# Nanobody variants against a bacteriocin immunity protein

The target is a bacteriocin immunity protein.

Target sequence: MKKTEEINQIIVELYDLILNKEVKERERVSLIEAKNKLEKQEYFPRVMKDLEYQLRPLAIKSQLTPPVAAFYLKISTIGRFEQELGRGLASTPIAFGPFFQ

Starting nanobody, numbered sequentially along the chain: EVQLVESGGGVVQPGGSLRLSCAASGFTFRLSAMYWYRQAAGIERELIASISTSGITDYVDSVKGRFTISRDNSENTMYLQMNSLRAEDTGLYYCAAQTLGPLNRLVDYWGQGTLVTVSS

Predicted starting complex, target first:
């Protein structure tokens, strides 16, 4: 339930960025690709990690447009949260909230 | 086919209120940025309020604190609550939408407008 709502909210936020005329074309292409993957129900943590990777070169150089930079921080936190949760519960699979693999 | 249909315009005295509606069809409303524009006679169309897909709002200074834009995604409808109306608010009010078209291209759609007249 919450996982589906969070993914839908992320798609809405991706559209906020995609429709923003100040967003760079390099950023927009990556955002559209992530949106398309989520709409095809590809694995959410993988899609977010791939998007983070694609945006990282701009992030390291502080060249992301401001709204994309804010979103980048958000998706980096999502990835860190899931990584920390997995490490804290041993290596056996355990079902958790919306970001569990 | 895409349609944006404004309603709720009319004649009101200064200090009065009106609520405009923009009913949308033919595109994915919840994934669109929505806008209100107004056009007074002899003047270029002016953006006055916007609401993003996630509900982030912005306003031109002349309407801040008096106008409130909102959206109801379950009804595919955007609203403009206009309070403390002034004579300079008189004009034709248009809704507009920006979204991704079928080829992942940015597209704009426009309504036909609804007339607001503020006069005694």
């Amino acid at each position: 339930m919450k996982k589906t709502e969070e993914i839908n909210q992320i798609i809405v936020e991706l559209y906020d960025l995609i429709l923003n005329k100040e967003v760079k074309e390099r950023e927009r292409v990556s955002l559209i690709e992530a949106k398309n993957k989520l709409e095809k129900q590809e694995y959410f943590p993988r899609v977010m990690k791939d998007l983070e990777y694609q945006l990282r070169p701009l992030a390291i150089k502080s060249q992301l447009t401001p709204p994309v930079a804010a979103f980048y921080l958000k998706i980096s936190t999502i990835g860190r949260f899931e990584q920390e949760l997995g490490r804290g519960l041993a290596s056996t699979p355990i079902a958790f909230g919306p970001f569990f693999q | 086919e895409v349609q944006l249909v404004e309603s709720g315009g009319g004649v009101v005295q200064p200090g009065g209120s009106l609520r405009l509606s923009c009913a949308a069809s033919g595109f994915t409303f919840r994934l669109s940025a929505m806008y209100w524009y107004r056009q007074a006679a002899g003047i270029e169309r002016e953006l006055i309020a916007s609401i993003s897909t996630s509900g982030i709002t912005d306003y031109v200074d002349s309407v801040k604190g008096r106008f409130t834009i909102s959206r109801d995604n379950s009804e595919n409808t955007m609203y403009l609550q206009m309070n403390s109306l002034r004579a300079e608010d008189t004009g034709l009010y248009y809704c507009a939408a920006q979204t991704l078209g079928p080829l992942n291209r940015l597209v704009d759609y426009w309504g036909q407008g609804t007339l607001v007249t503020v006069s005694s």

Every structure and every effect on binding described here is predicted by computation, not measured.

## Round 1: N104T

The first swap puts threonine in place of CDR3 residue N104, which rests against target I32. The variant underperforms the starting sequence in silico by a wide margin and is dropped. It cannot be placed reliably on the target. Threonine branches next to the backbone, at its beta carbon, which may not suit this loop.

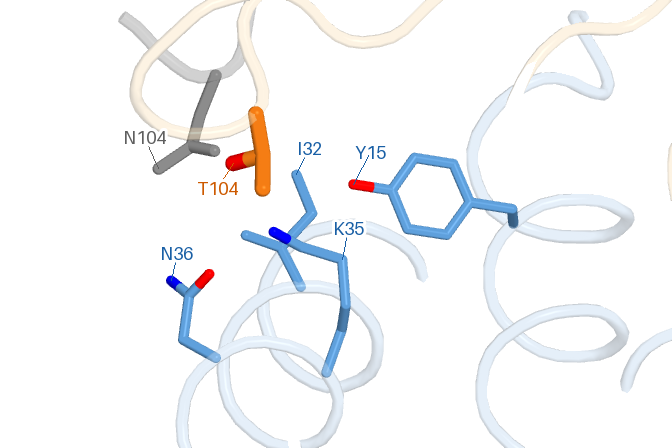
N104T laid onto the starting pose, with the old side chain in gray, the new in orange, and target Y15, I32, K35 and N36 in blue. In every panel, a dashed line is a polar contact in that particular model; the discussion ignores those that don't recur across predictions.

## Round 2: T53V and L106I

T53, in CDR2, touches target Y15 and hydrogen-bonds to target D16 and the backbone of V12. L106, in CDR3, lies against target L19. With both swapped, the nanobody far outperforms the start in silico and becomes the parent sequence, the basis for further swaps.

V53 packs against target V12 and Y15 while keeping a backbone hydrogen bond to D16, and I106 reaches target R28 as well as L19. Better nonpolar packing probably outweighs the lost hydroxyl, though neither swap is tested alone.

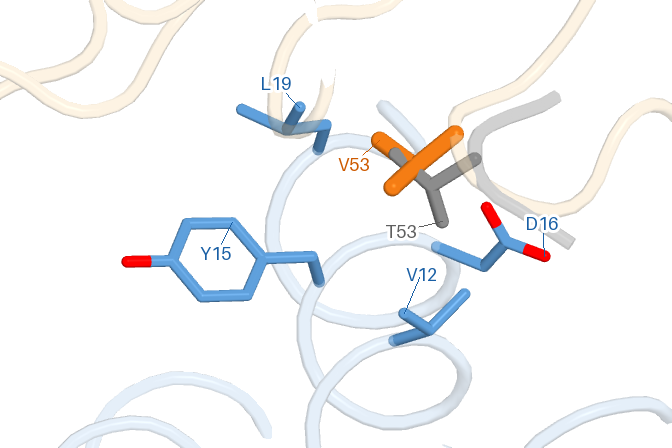
T53V beside target V12, Y15, D16 and L19.

## Round 3: V53T and I56G

In CDR2, V53 sits against target V12 and Y15, while I56 only grazes target D16. Threonine and glycine at these positions underperform the parent sequence in silico, so neither is kept.

T53 regains its hydrogen bonds but lacks valine's packing, and G56 makes no lasting contact. This fits a preference for valine at 53, although glycine may also loosen the loop.

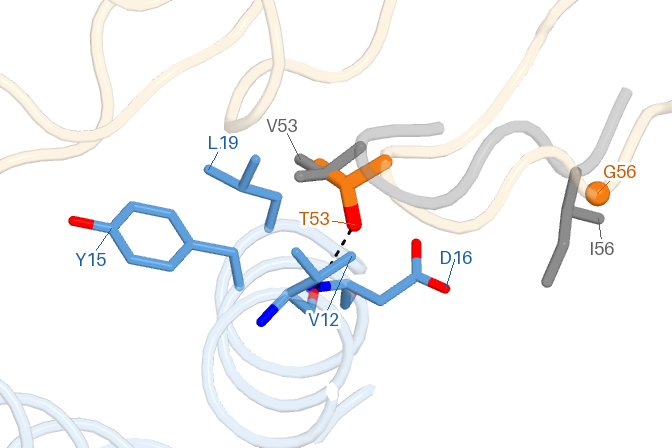
V53T and I56G with target V12, Y15, D16 and L19.

## Round 4: N104V and I106D

Both swaps fall in CDR3, where N104 meets target I32 and I106 meets target L19 and R28. In silico the pair underperforms, and the parent sequence stands.

The nanobody shifts, bringing its V104 and L100 onto target L19 and its D106 against target K21. Branching at 104 or charge at a nonpolar contact could each unsettle the original fit.

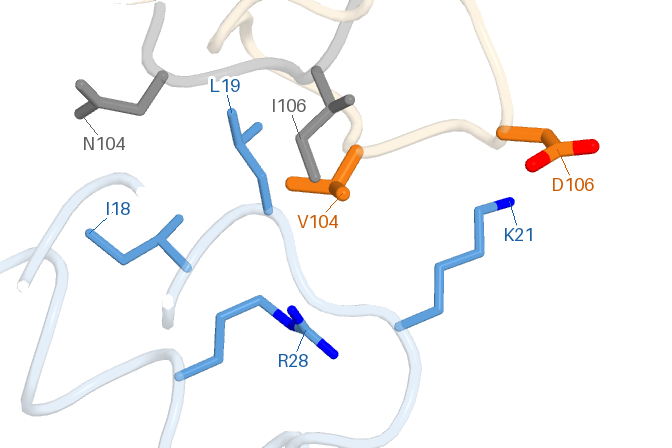
N104V and I106D near target I18, L19, K21 and R28, with the earlier binder laid onto the new pose.

## Round 5: V53W and N104I

Tryptophan replaces V53, which contacts target V12, Y15 and D16, and isoleucine replaces N104 beside target I32. The result severely underperforms the parent sequence in silico and is discarded.

No dependable complex emerges. Tryptophan may be too large so close to the target helix, and isoleucine again puts a beta branch at 104.

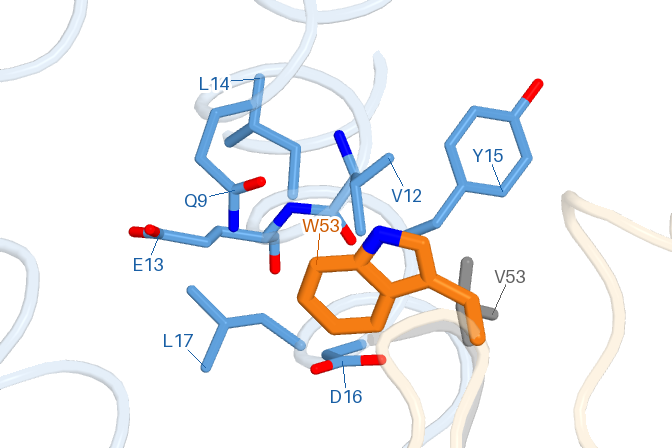
V53W laid onto the parent pose, near target V12, E13, Y15 and D16.

## Round 6: Q98R

Q98 in CDR3 makes only glancing contact with target L19. With arginine there, the variant outperforms the parent sequence in silico and takes its place.

R98 lies along target L19 and K21 and hydrogen-bonds to the L19 backbone. Binder A33 also gains contact with L19, and framework residue Y37 forms a hydrogen bond to K21. A long side chain with a polar tip seems to suit this site, despite the like charge of target R28 nearby.

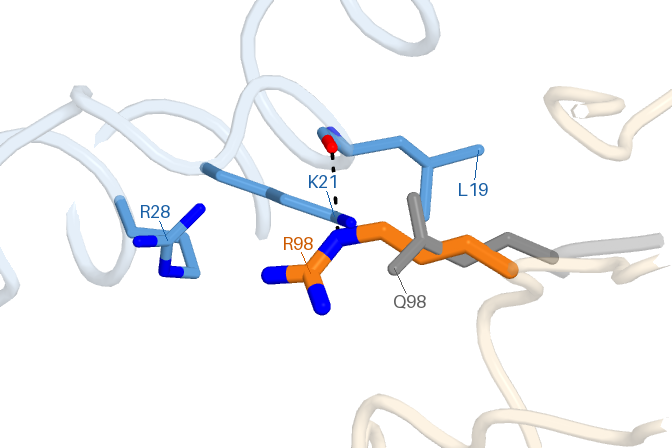
Q98R with target L19, K21 and R28.

## Round 7: S32Y and S54W

Two serines become aromatic: S32 in CDR1, which brushes target L19, and S54 in CDR2, which hydrogen-bonds to target D16 through both backbone and side chain. This variant heavily underperforms the parent sequence in silico and is set aside.

Its position on the target is uncertain. Either ring might crowd the interface, and tryptophan also removes a hydroxyl that bonds to D16.

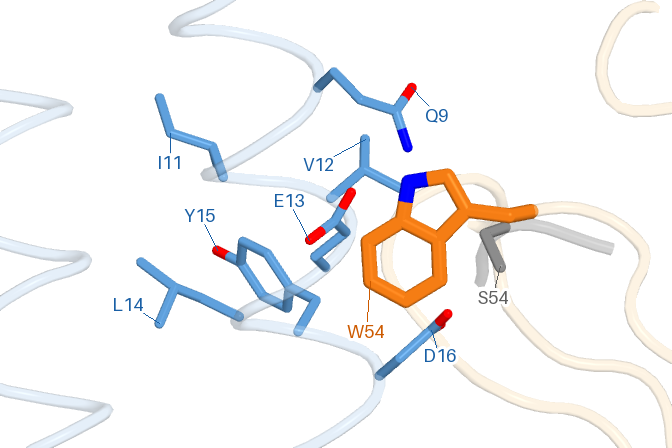
S54W laid onto the parent pose, near target Q9, V12, E13 and D16.

## Round 8: S52G and S54T

The CDR2 serines S52 and S54 both donate hydrogen bonds to target D16. Swapping them for glycine and threonine gives a variant that underperforms in silico, leaving the parent sequence unchanged.

T54 keeps its bonds and adds packing against target V12, E13 and D16, but G52 scarcely reaches D16. The lost bond or glycine's flexibility may be responsible, though a cost from threonine cannot be excluded.

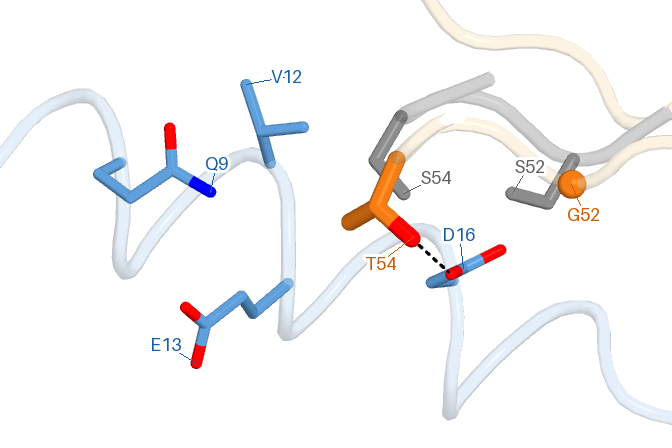
S52G and S54T beside target Q9, V12, E13 and D16.

## Round 9: S32Q and Y35N

Within CDR1, S32 lightly touches target L19 and Y35 leans on target K21. The double swap underperforms the parent sequence in silico and is not carried forward.

Q32 remains marginal, N35 has no stable contact, and binder L100 loses target Y15. Asparagine is probably too short to replace the tyrosine ring against K21.

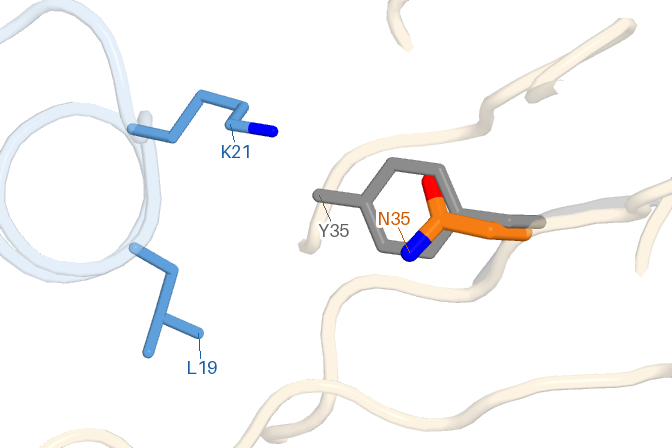
Y35N with target L19 and K21.

## Round 10: S54Y and R98F

Aromatic rings replace S54, a partner of target D16, and R98, which spans target L19 and K21. In silico, the variant underperforms the parent sequence by a large margin, and both swaps are dropped.

There is no trustworthy pose from which to read contacts. Tyrosine may crowd the target helix at 54, while phenylalanine cannot supply arginine's hydrogen bond.

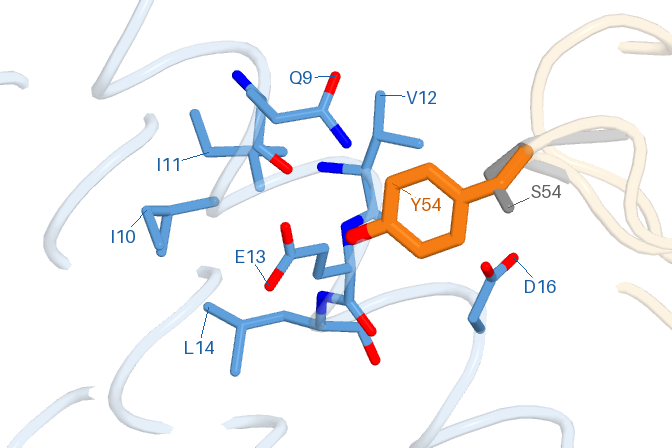
S54Y laid onto the parent pose, near target Q9, V12, E13 and D16.

## Round 11: L100K

L100 in CDR3 nestles among target Y15, I18 and K35. A lysine here greatly underperforms the parent sequence in silico, so leucine stays.

The variant finds no reliable placement. A likely reason is that lysine brings a charge into a largely nonpolar patch, next to the already positive target K35.

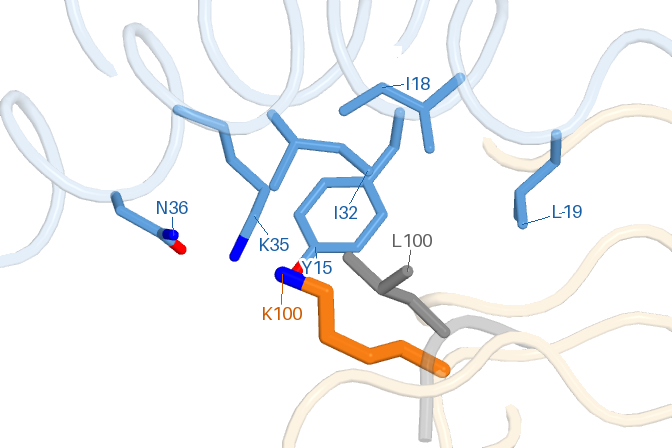
L100K laid onto the parent pose, among target Y15, I18, L19 and K35.

## Round 12: I56T and R98E

I56 skims target D16, whereas R98 holds target L19 and K21. With threonine and glutamate in their places, the design strongly underperforms in silico, and the parent sequence is retained.

E98 forms a salt bridge with target K21, and binder V53 gains contact with target V12. However, T56 has no steady partner, and binder A33, Y37 and I106 lose their respective contacts with target L19, K21 and R28. The new charge pair apparently cannot replace the network around arginine.

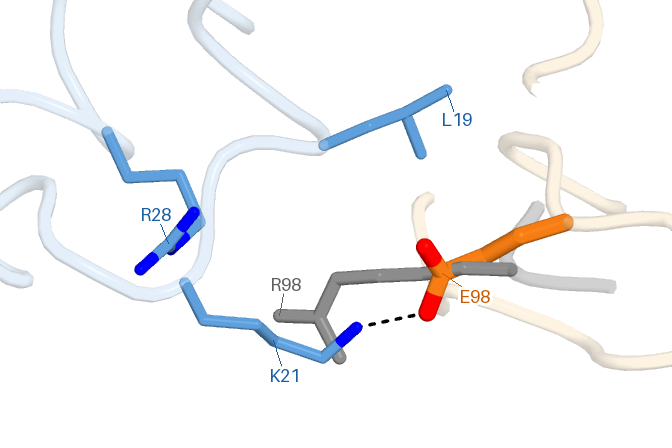
R98E with target L19, K21 and R28.

## Round 13: R98F

Here the only change is phenylalanine for R98, which covers target L19 and K21 and bonds to the L19 backbone. It underperforms the parent sequence in silico and is not adopted.

F98 still touches both residues, but the hydrogen bond disappears, as does binder A33's contact with L19. A wholly nonpolar ring seems insufficient. The setback is milder than in round 10, suggesting that S54Y carries its own cost.

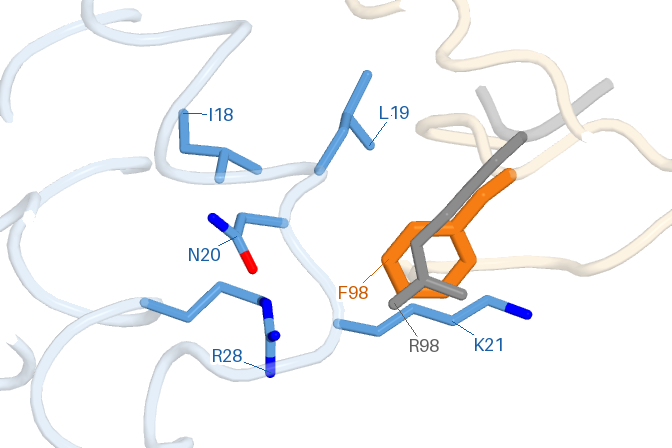
R98F among target I18, L19, N20, K21 and R28.

## Round 14: R98F and I106E

The same swap at R98, beside target L19 and K21, is now paired with glutamate for I106, which contacts target L19 and R28. The combination underperforms in silico, so the parent sequence remains.

E106 forms a salt bridge with target R28 but sits near the negative target E25. Binder Y35 and L100 gain contacts with target L19, and binder D108 pairs with target K21. Meanwhile, binder A33, L100 and N104 lose their packing against target L19, Y15 and I32, respectively. The added polar contacts do not appear to repay these losses.

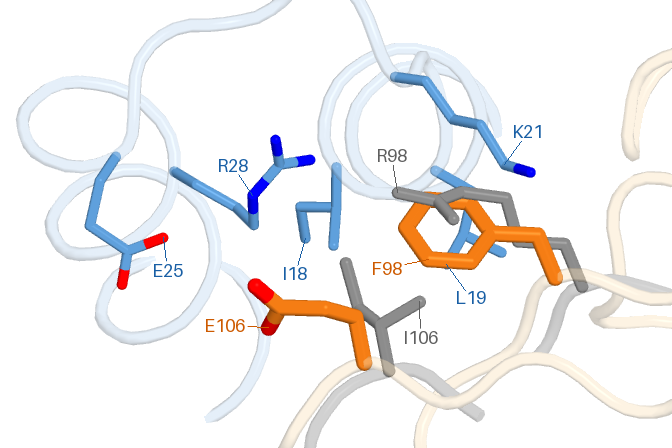
R98F and I106E with target L19, K21, E25 and R28.

## Round 15: S52K and N104D

Lysine replaces S52, a hydrogen-bond partner of target D16, and aspartate replaces N104, next to target I32. Together they outperform the parent sequence in silico, and both are carried forward.

K52 lies against target D16, where opposite charges may help, although no salt bridge is seen. D104 keeps the I32 contact and adds a hydrogen bond to target N36, plausibly because it preserves asparagine's shape while being a stronger acceptor. Either swap, or both, could account for the gain.

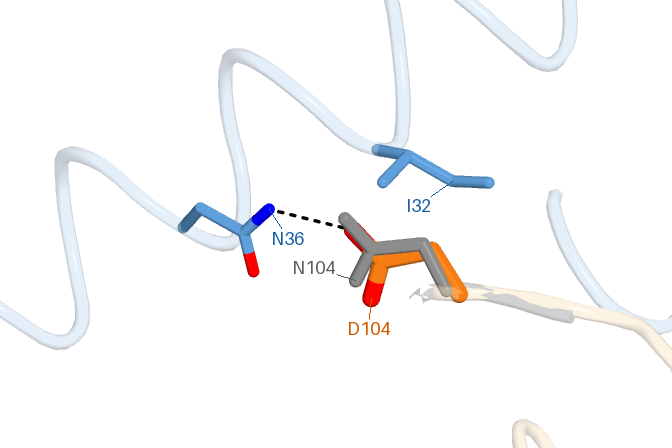
N104D beside target I32 and N36.

## Round 16: R98L and I106D

In the new parent sequence, R98 still contacts target L19 and K21, while I106 rests on target I18 and R28. The leucine and aspartate variant underperforms it in silico and is dropped.

L98 reaches only L19, D106 makes just faint contacts, and binder Y37 loses its bond to K21. Binder V53 and L100 gain packing, and D104 gains a salt bridge to target K35, but these seemingly fail to compensate for the two shorter side chains.

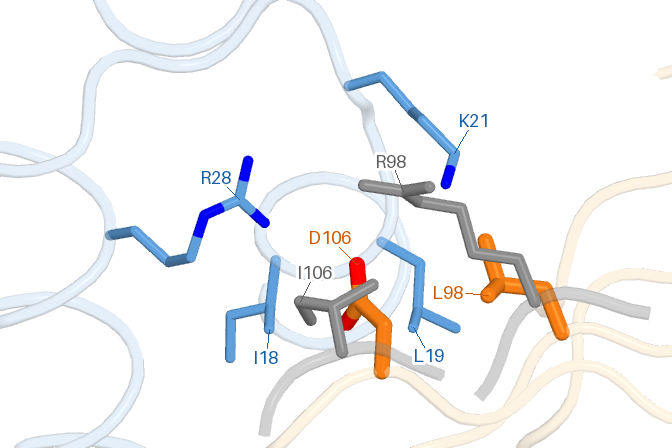
R98L and I106D with target I18, L19, K21 and R28.

## Round 17: R98Y

Tyrosine takes the place of R98 against target L19 and K21. The variant roughly matches the parent sequence in silico, and arginine is kept.

Y98 packs against both residues without the hydrogen bond to L19, and binder L100 loses target Y15. That bond therefore appears dispensable. Tyrosine's polar tip may matter, but the contacts do not explain its advantage over phenylalanine.

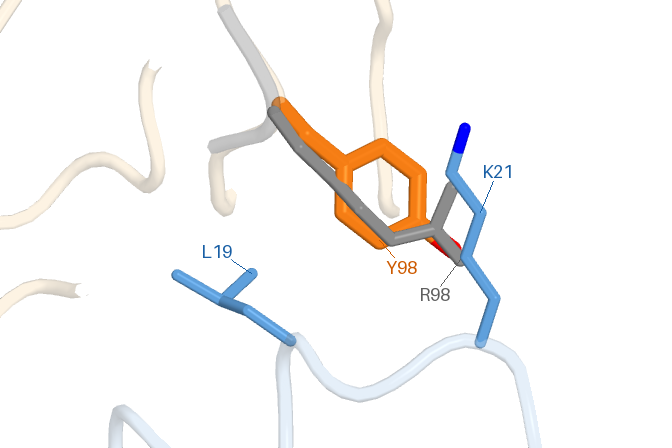
R98Y with target L19 and K21.

## The resulting design: S52K, T53V, Q98R, N104D and L106I

The best design is the one from round 15. It far outperforms the start in silico, and its interface is predicted with confidence.

Final sequence: EVQLVESGGGVVQPGGSLRLSCAASGFTFRLSAMYWYRQAAGIERELIASIKVSGITDYVDSVKGRFTISRDNSENTMYLQMNSLRAEDTGLYYCAARTLGPLDRIVDYWGQGTLVTVSS

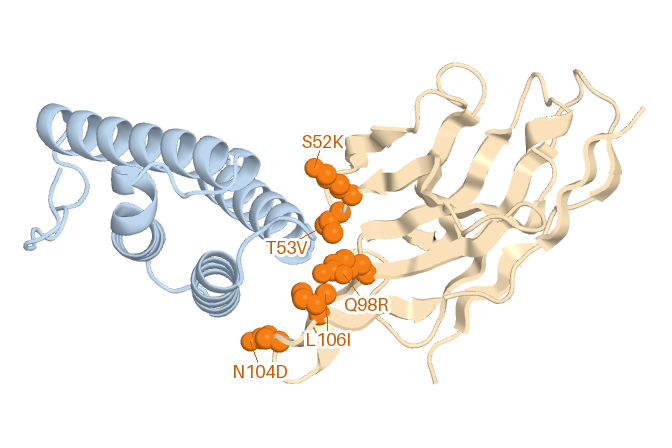
The whole final complex, with the target in pale blue, the binder in pale orange and side chains that differ from the start as orange spheres.

## What this target wants from a binder

The predictions favor nonpolar cover for target Y15, I18 and L19, supplied by binder L31, A33, V53, L100 and I106, with polar contacts around it. At target D16, they favor a small hydrogen-bond donor at binder position 54 and backbone bonds from 53 and 54, with lysine accepted at 52.

Binder position 98 does best with a large, polar-tipped side chain, arginine or tyrosine, lying across target L19 and K21. Binder Y35 and Y37 appear worth keeping near K21. At 104, the favored shape is that of asparagine or aspartate, set against target I32, with aspartate also bonding to target N36.

The predictions disfavor lysine at binder position 100, threonine at 104 and phenylalanine at 98. Paired swaps add less certain warnings against bulky rings at 53 or 54, other beta-branched residues at 104, glycine at 52 or 56, and acidic residues at 98 or 106, even when these form a salt bridge.